# Mutating a minibinder against a histidine kinase domain protein

The target was a signal transduction histidine kinase dimerisation/phosphoacceptor domain-containing protein from Acidobacteriota.

Target sequence: MDEKNYVRAKSGEGMTEEESLRRIIADYERRLTEAADLVAHVRHEINNPLTGLMGQAQLMLREELSDSARRRVVTIEHLAGRIRDTVAELRDIQPPIPQATGSDTAPANSRQAGEERQTDTPLPQS

Starting binder sequence: SRILRLLEVFLRDLERALREADDPEERRRLRQNIDMAEDEIDYIRRSGDVDEDDVFRGVEPYMRWFFELVPDDVSDDLRREYRRFRR

Here is the predicted structure of the unmutated complex.
């Protein structure tokens, strides 16, 4: 089923091609926001037990341990740290939360390098 | 929120301790705790409605480690907030 190739009357129901594209863009932005929120939640759910593991390991290292036990605890802390660092990479792919409005502006590139501001185009404008 | 305040005080005290620490392993562990505190603060601010007891259970071992690392007067603000949160 082709979701984007609806047969629609030109202007018959008040939806232009521009309006359709804006709705599609807004839907993608909403989906991206939901994905970012899910990623943040998953990071928290993984980081919570990792924080506990690393904390317990750090407390154990302040106790008297045999050399072998101490090395094992250090290794556990290191591996948990590696997992945490890997999970933190997900933060690097989280841009600022997109605008999830069905408003009249929402282009992919809204940042202007100070080139032009006074075009009639909206905020995504220019 | 009370857990956000606790973590912000923790982060501040951790950063101060890092500036004064000379031992490389101590510095590494302090940086790990700083990263953890920043992650939890970010999570709380993004979520807005978190289970504060769940967050506290996750971070409490790090705070206890920190209490053993530094003198009481260095961590006084954190100890005060910790007691208010857990009684």
């Amino acid at each position: 089923m082709d979701e984007k190739n609806y047969v629609r009357a030109k202007s018959g129901e008040g939806m232009t091609e521009e309006e359709s594209l804006r709705r599609i863009i807004a839907d993608y932005e909403r989906r991206l926001t939901e994905a970012a929120d899910l990623v943040a939640h998953v990071r928290h759910e993984i980081n919570n037990p990792l924080t506990g593991l690393m904390g317990q390991a750090q407390l154990m290292l302040r106790e008297e341990l045999s050399d072998s036990a101490r090395r094992r605890v250090v290794t556990i802390e290191h591996l948990a740290g590696r997992i945490r660092d890997t999970v933190a990479e997900l933060r690097d792919i989280q841009p600022p939360i997109p605008q999830a409005t069905g408003s009249d502006t929402a282009p992919a590139n809204s940042r202007q390098a100070g080139e032009e501001r006074q075009t009639d185009t909206p905020l995504p404008q220019s | 929120s009370r857990i956000l305040r606790l973590l912000e005080v923790f982060l501040r005290d951790l950063e101060r301790a890092l500036r004064e620490a000379d031992d490389p392993e101590e510095r590494r562990r302090l940086r790990q705790n700083i990263d953890m505190a920043e992650d939890e603060i970010d999570y709380i601010r993004r979520s807005g409605d978190v289970d504060e007891d769940d967050v506290f259970r996750g971070v409490e071992p790090y705070m206890r480690w920190f209490f053993e690392l530094v003198p009481d007067d260095v961590s006084d603000d954190l100890r005060r907030e910790y007691r208010r949160f857990r009684r």

All structures and mutation effects were computed, and none was measured in an experiment.

## Round 1

N33H/D39L changed two residues in the second helix of the starting binder, which had no reliable placement on the target and so no contacts to inspect. Predicted binding was weaker. The variant could not be placed either, leaving the decline unexplained.

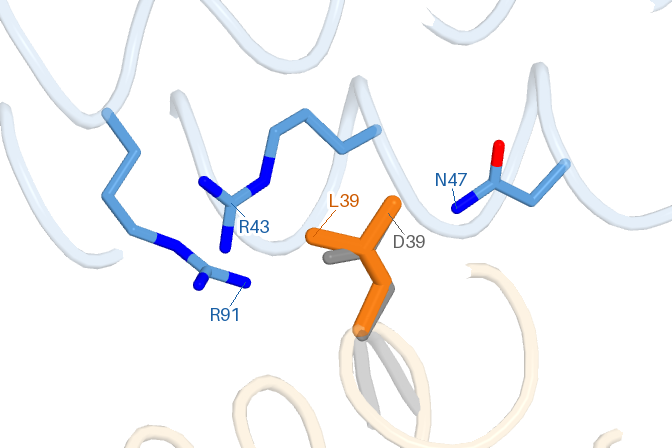
Overlay of D39L near target R43, N47 and R91, with the old side chain gray, the new one orange and target residues blue. In every panel, a dashed line is a polar contact in that particular model; some don't hold up in repeat predictions, and the text doesn't count them.

## Round 2

R28N/G58Q/P61E/Y62Q removed a positive charge from the binder's second helix and put three polar residues in its third. Predicted binding weakened. Neither design docked convincingly, so contacts offered no explanation.

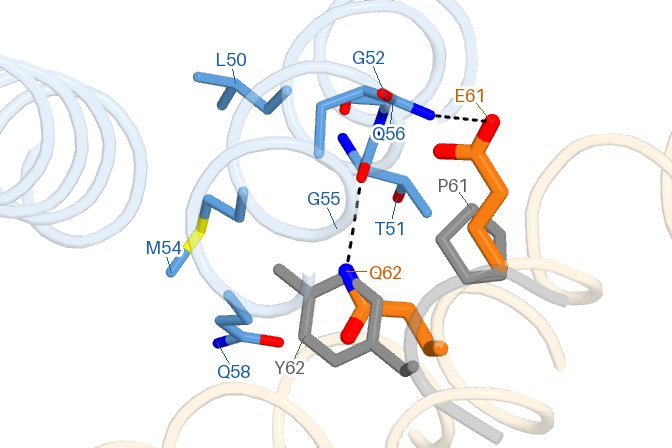
Y62Q and P61E beside target T51, M54, G55 and Q58.

## Round 3

R28N/R46I/W65N/L69Y replaced two arginines in the second helix and two hydrophobic residues in the third. Predicted binding was weaker than for the start, which stayed in place. Again, the model was too uncertain to show why.

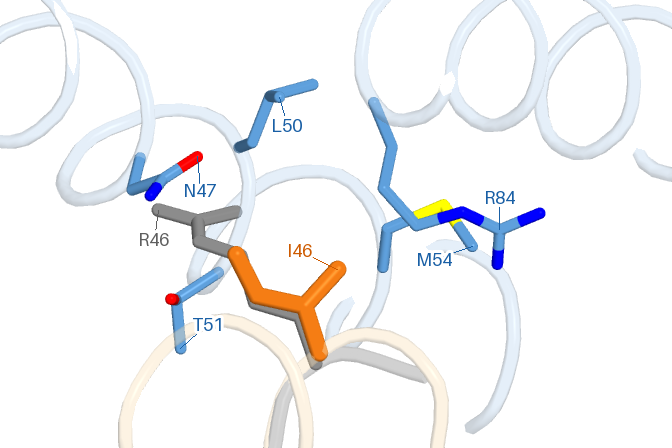
Overlay of R46I with target N47, T51, M54 and R84.

## Round 4

N33H/D54Q paired the histidine from round 1 with a neutral amide in place of a third-helix aspartate. Predicted binding was much stronger, and this became the best design so far.

The binder now docked in a defined position. Its Q54 made a backbone hydrogen bond to target N48, while H33 only grazed target T51, M54 and Q58. Removing a negative charge near target E45 may have eased repulsion, although neither mutation was tested alone.

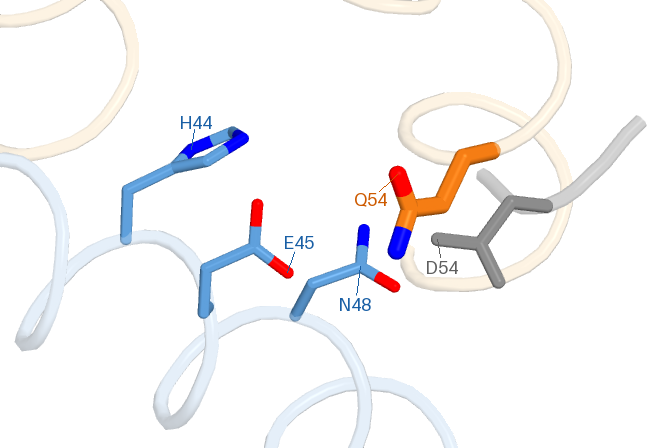
D54Q beside target H44, E45 and N48.

## Round 5

L11F/D35H/Y43A/L69F spanned three helices. Binder D35 had formed salt bridges with target R84 and R91, and Y43 had lain against target A40, H41 and H44, hydrogen bonding to H41. Binder L69 had brushed target R62, while L11 had no consistent partner.

Predicted binding was far weaker, and the docking became uncertain. Losing both a charge partner for the arginines and a broad aromatic surface was a plausible cause.

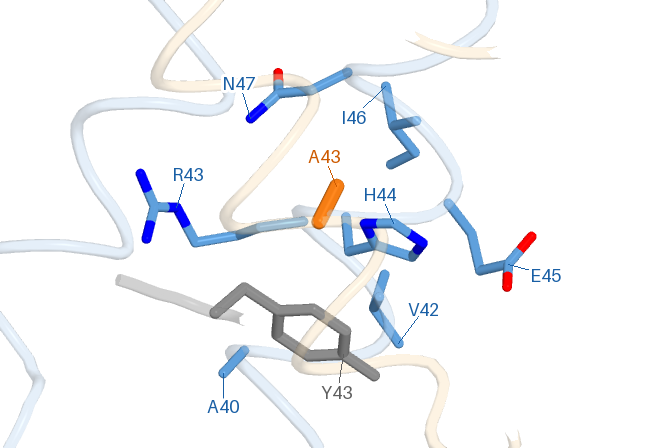
Overlay of Y43A near target A40, R43 and H44.

## Round 6

D39E/Y43N changed the same tyrosine along with an aspartate that had paired with target R43, R84 and R91. The result was much weaker predicted binding, with no dependable placement. Glutamate kept the charge but may have reached too far for the arginine cluster, and asparagine probably could not cover the surface under the ring.

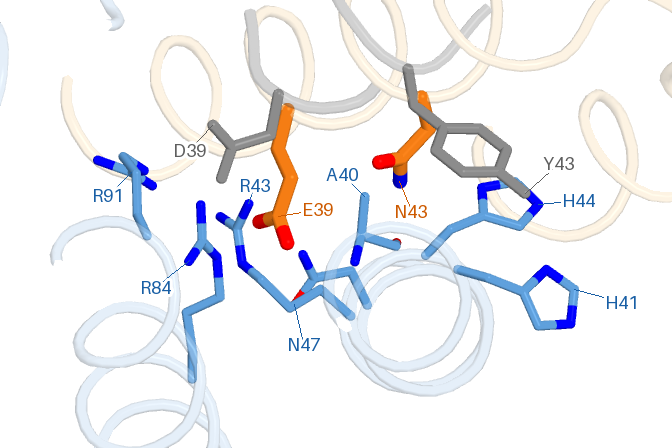
Overlay of D39E and Y43N among target H41, R43, H44, R84 and R91.

## Round 7

D35E/M36F/D42E/R45E all lay in the second helix. Binder D35 had paired with target R84 and R91, and D42 with target R111. Binder M36 had rested on target L50, T51, M54 and R84, while R45 had no lasting contact.

Predicted binding was essentially unchanged, and the mutations were not kept. E35 bridged to target R84, E42 took up target R91, and F36 held the methionine's contacts while adding target N47. Both arginines still had acidic partners, which may explain the tolerance.

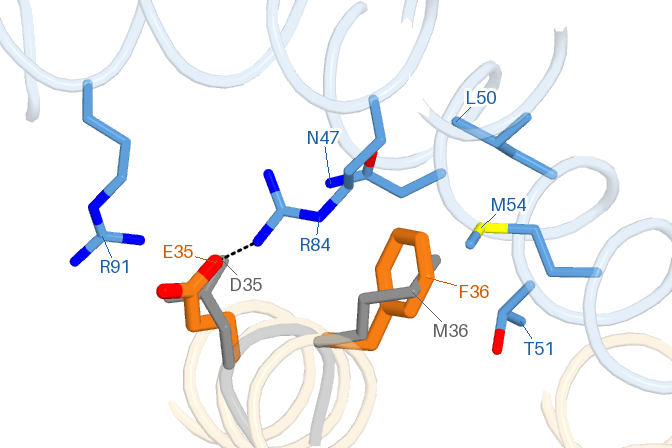
M36F and D35E with target N47, T51, M54, R84 and R91.

## Round 8

G58S/W65Q altered the third helix. Binder G58 had shared a backbone-to-backbone hydrogen bond with target G52, and W65 had leaned on target Q58, L59 and R62. Predicted binding became far weaker, and the binder lost its defined position. Glycine lets helices approach closely, so even serine may have crowded the junction, while glutamine lacked tryptophan's wide packing face.

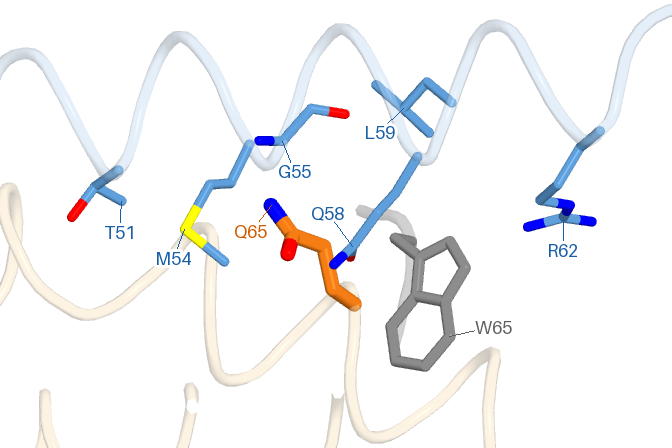
W65Q beside target Q58, L59 and R62.

## Round 9

Y43V/V55H replaced the ring covering target A40, H41 and H44, plus a valine in light contact with target H44 and N48. Much weaker predicted binding followed, without a trustworthy model of the complex. Valine was probably too short to stand in for tyrosine, and the larger, polar histidine may have added to the cost.

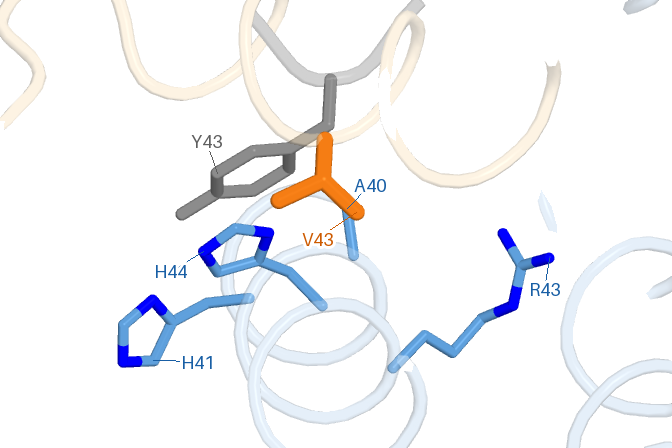
Overlay of Y43V against target A40, H41 and H44.

## Round 10

E40G/V59L/P61I/E68Y changed four interface residues. Binder E40 had hydrogen bonded to target H44, V59 had touched target T51, P61 had nestled against target G52, G55 and Q56, and E68 had formed a salt bridge with target R62.

Predicted binding was far weaker, and no new contacts could be assigned. Two polar interactions were presumably lost, and branched isoleucine may have fitted the target's glycines less well than compact proline.

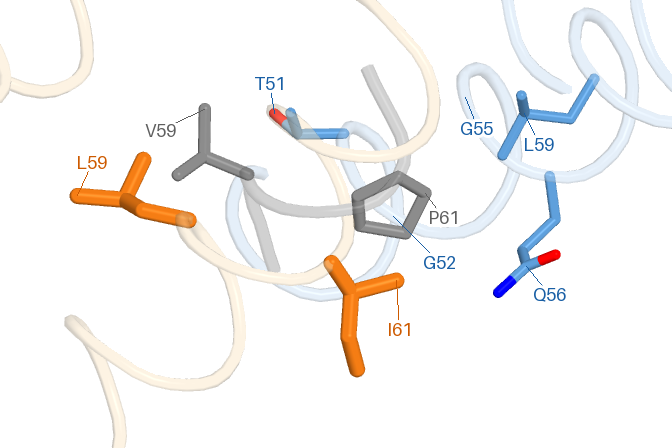
Overlay of P61I and V59L near target T51, G52, G55 and Q56.

## Round 11

E40S/D42Y removed the acids that had engaged target H44 and R111, respectively. The pair gave much weaker predicted binding and an unresolved placement. Since glutamate at binder position 42 had been tolerated, the loss of negative charge facing a basic surface was a reasonable suspect.

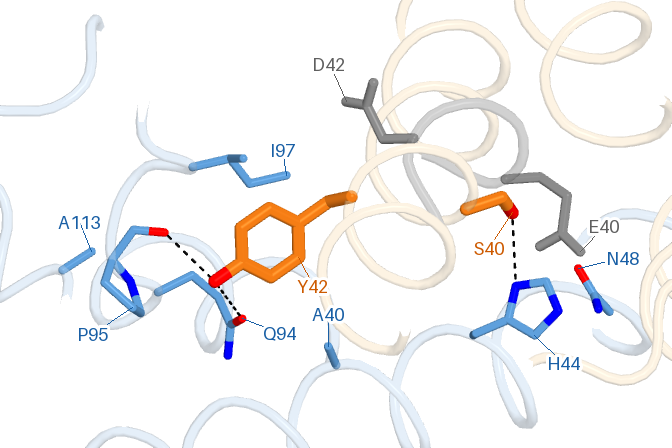
D42Y and E40S with target H44, N48, Q94 and I97.

## Round 12

H33N/S47Y/V59F/L69A restored one starting residue and changed three others. Binder H33 had skimmed target T51, M54 and Q58, and S47 had no regular partner. V59 had sat against target T51, with L69 just reaching target R62.

Predicted binding was stronger, making this the best design so far. The binder shifted, and Y47 lay against target D37 and A40, hydrogen bonding to D37. F59 stayed on target T51, while N33 and A69 remained marginal. Binder M36 traded target M54 for N47, and R28 lost its salt bridge to target E77.

The tyrosine's added surface may have helped, though it was not isolated. Docking also survived without H33, suggesting that D54Q had mattered more in round 4.

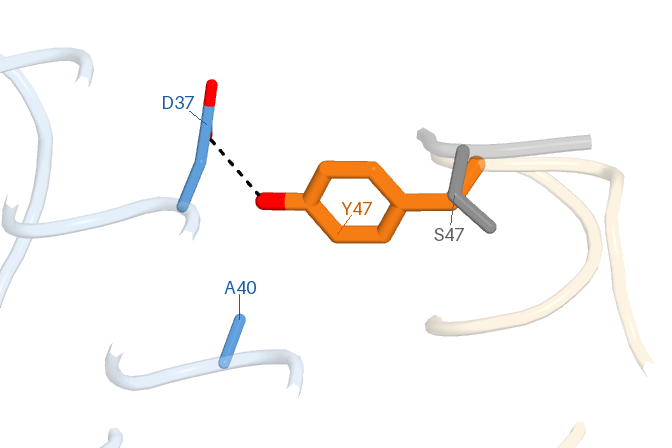
S47Y beside target D37 and A40.

## Round 13

E40T/Y43H/V55H/P61N changed three residues around target H44, plus the proline on target G55 and Q56. Predicted binding was weaker.

Binder T40, H43 and H55 all touched target H44, with H55 hydrogen bonding to it. N61 bonded to the backbone of target G52 and reached target L59. These additions apparently did not repay the loss of E40's hydrogen bond and the tyrosine's hold on target A40 and H41.

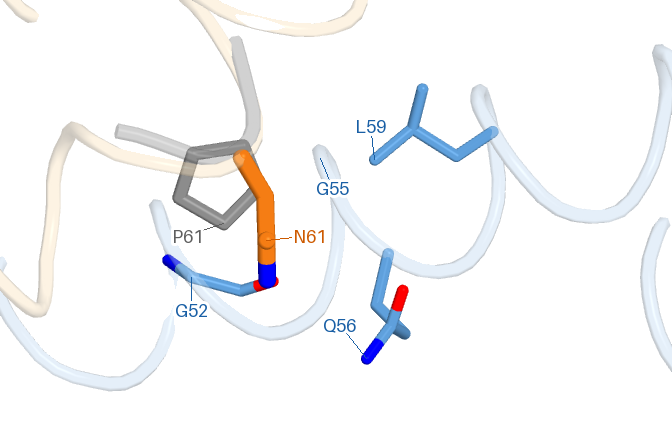
P61N among target G52, G55, Q56 and L59.

## Round 14

N33H/Y43T replaced an asparagine grazing target Q58 and the tyrosine spanning target A40, H41 and H44. This weakened predicted binding.

H33 gained a hydrogen bond to target Q58, but T43 reached only target H44. Binder D39 also lost its bridge to target R91, and Y62 its contact with target Q58. Because H33 had been tolerated earlier, the missing ring was the likelier cause.

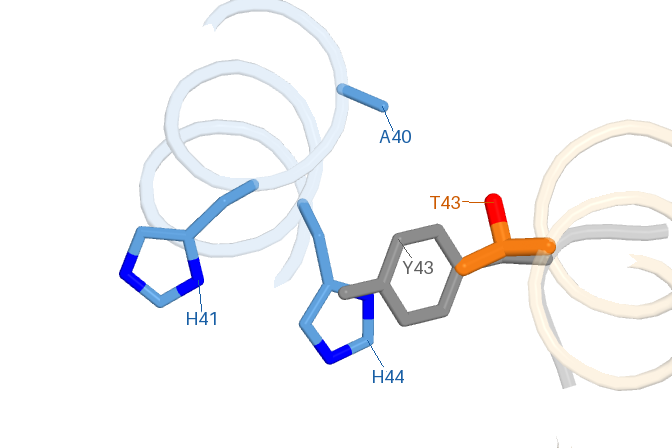
Y43T beside target A40, H41 and H44.

## Round 15

V55L/A69P changed two peripheral residues, the valine near target H44 and N48 and the alanine near target R62. Predicted binding was far weaker, with no credible docking. Such faint contacts did not explain the drop, but proline may have disrupted the third helix, or leucine may have been too bulky.

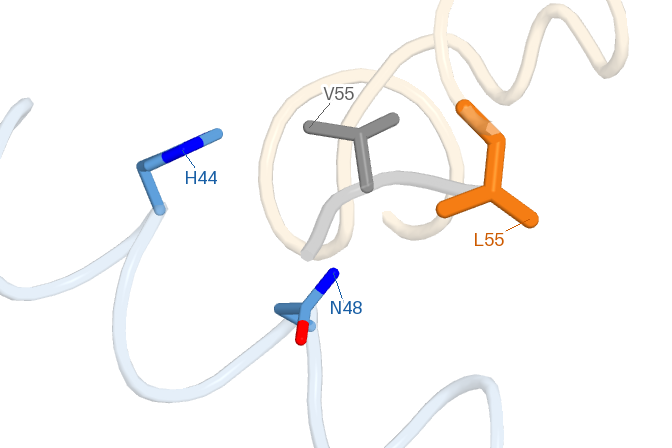
Overlay of V55L near target H44 and N48.

## Round 16

Q32N/Y62V shortened two side chains. Binder Q32 had touched target M54 and hydrogen bonded to target Q58, while Y62 had covered target T51, M54, G55 and Q58. Predicted binding grew stronger, and both mutations were carried forward.

N32 retained only target M54, and V62 only target T51 and G55. Binder R28 regained its salt bridge with target E77, while M36 left target N47. Smaller side chains may have let the helices settle more comfortably, outweighing the lost contacts.

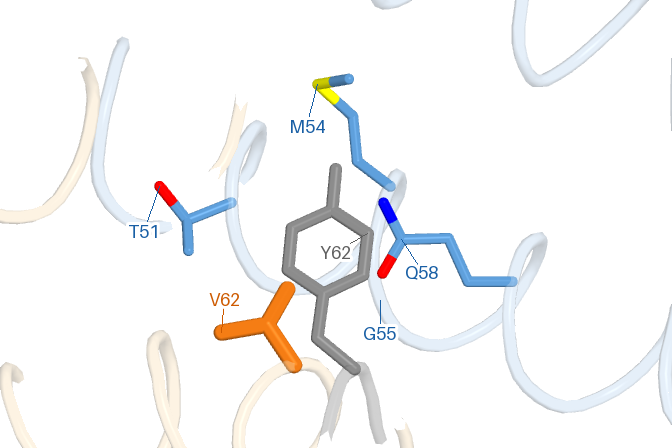
Y62V with target T51, M54, G55 and Q58.

## Round 17

Y43L/P61R replaced the tyrosine on target A40, H41 and H44 and the proline on target G55 and Q56. Predicted binding was much weaker, and the binder could no longer be placed reliably. Leucine may have been a poor substitute for a flat ring, and arginine was probably hard to accommodate between closely packed helices.

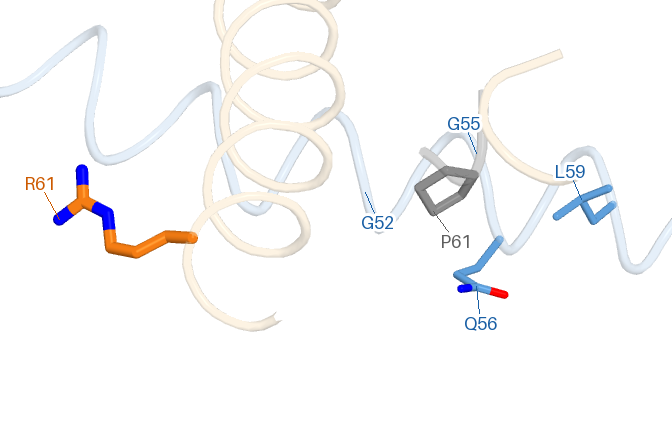
Overlay of P61R near target G52, G55, Q56 and L59.

## The final design and what this target wants

The round 16 design ranked best overall, with much stronger predicted binding than the start. It carried Q32N/S47Y/D54Q/V59F/Y62V/L69A.

Final binder sequence: SRILRLLEVFLRDLERALREADDPEERRRLRNNIDMAEDEIDYIRRYGDVDEDQVFRGFEPVMRWFFEAVPDDVSDDLRREYRRFRR

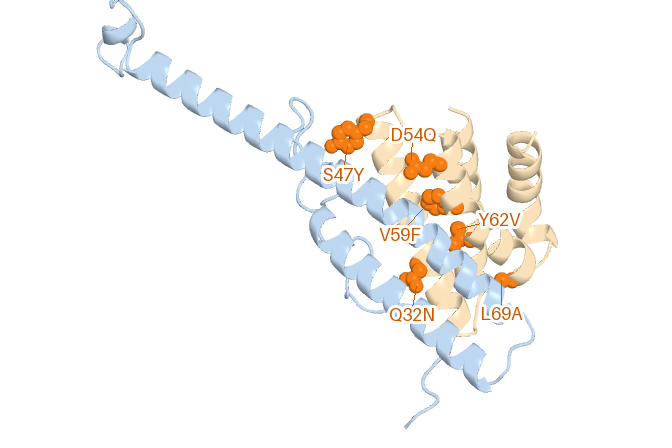
The final complex, with the target pale blue, the binder pale orange and side chains that differ from the start as orange spheres.

On the binder's second helix, the predictions favored complementary charges: D35 and D39 facing the target's R43, R84 and R91 cluster, and R28 and R29 facing target E77. They also favored E40 bonding to target H44, and tyrosines at 43 and 47 covering the target from D37 to H44. Binder N32 and M36 supplied packing around target M54.

On the third helix, they favored neutral Q54 beside target N48, hydrophobic F59 on target T51, and compact G58, P61 and V62 against the stretch containing target G52 and G55. Binder W65 provided a broad face for target Q58, L59 and R62, with acidic E68 pairing with that arginine.

The predictions argued against replacing binder Y43, P61 or W65, removing interface acids, enlarging positions 55 or 58, and putting proline at 69. Because all mutations came in groups, each preference for a single position remained an inference.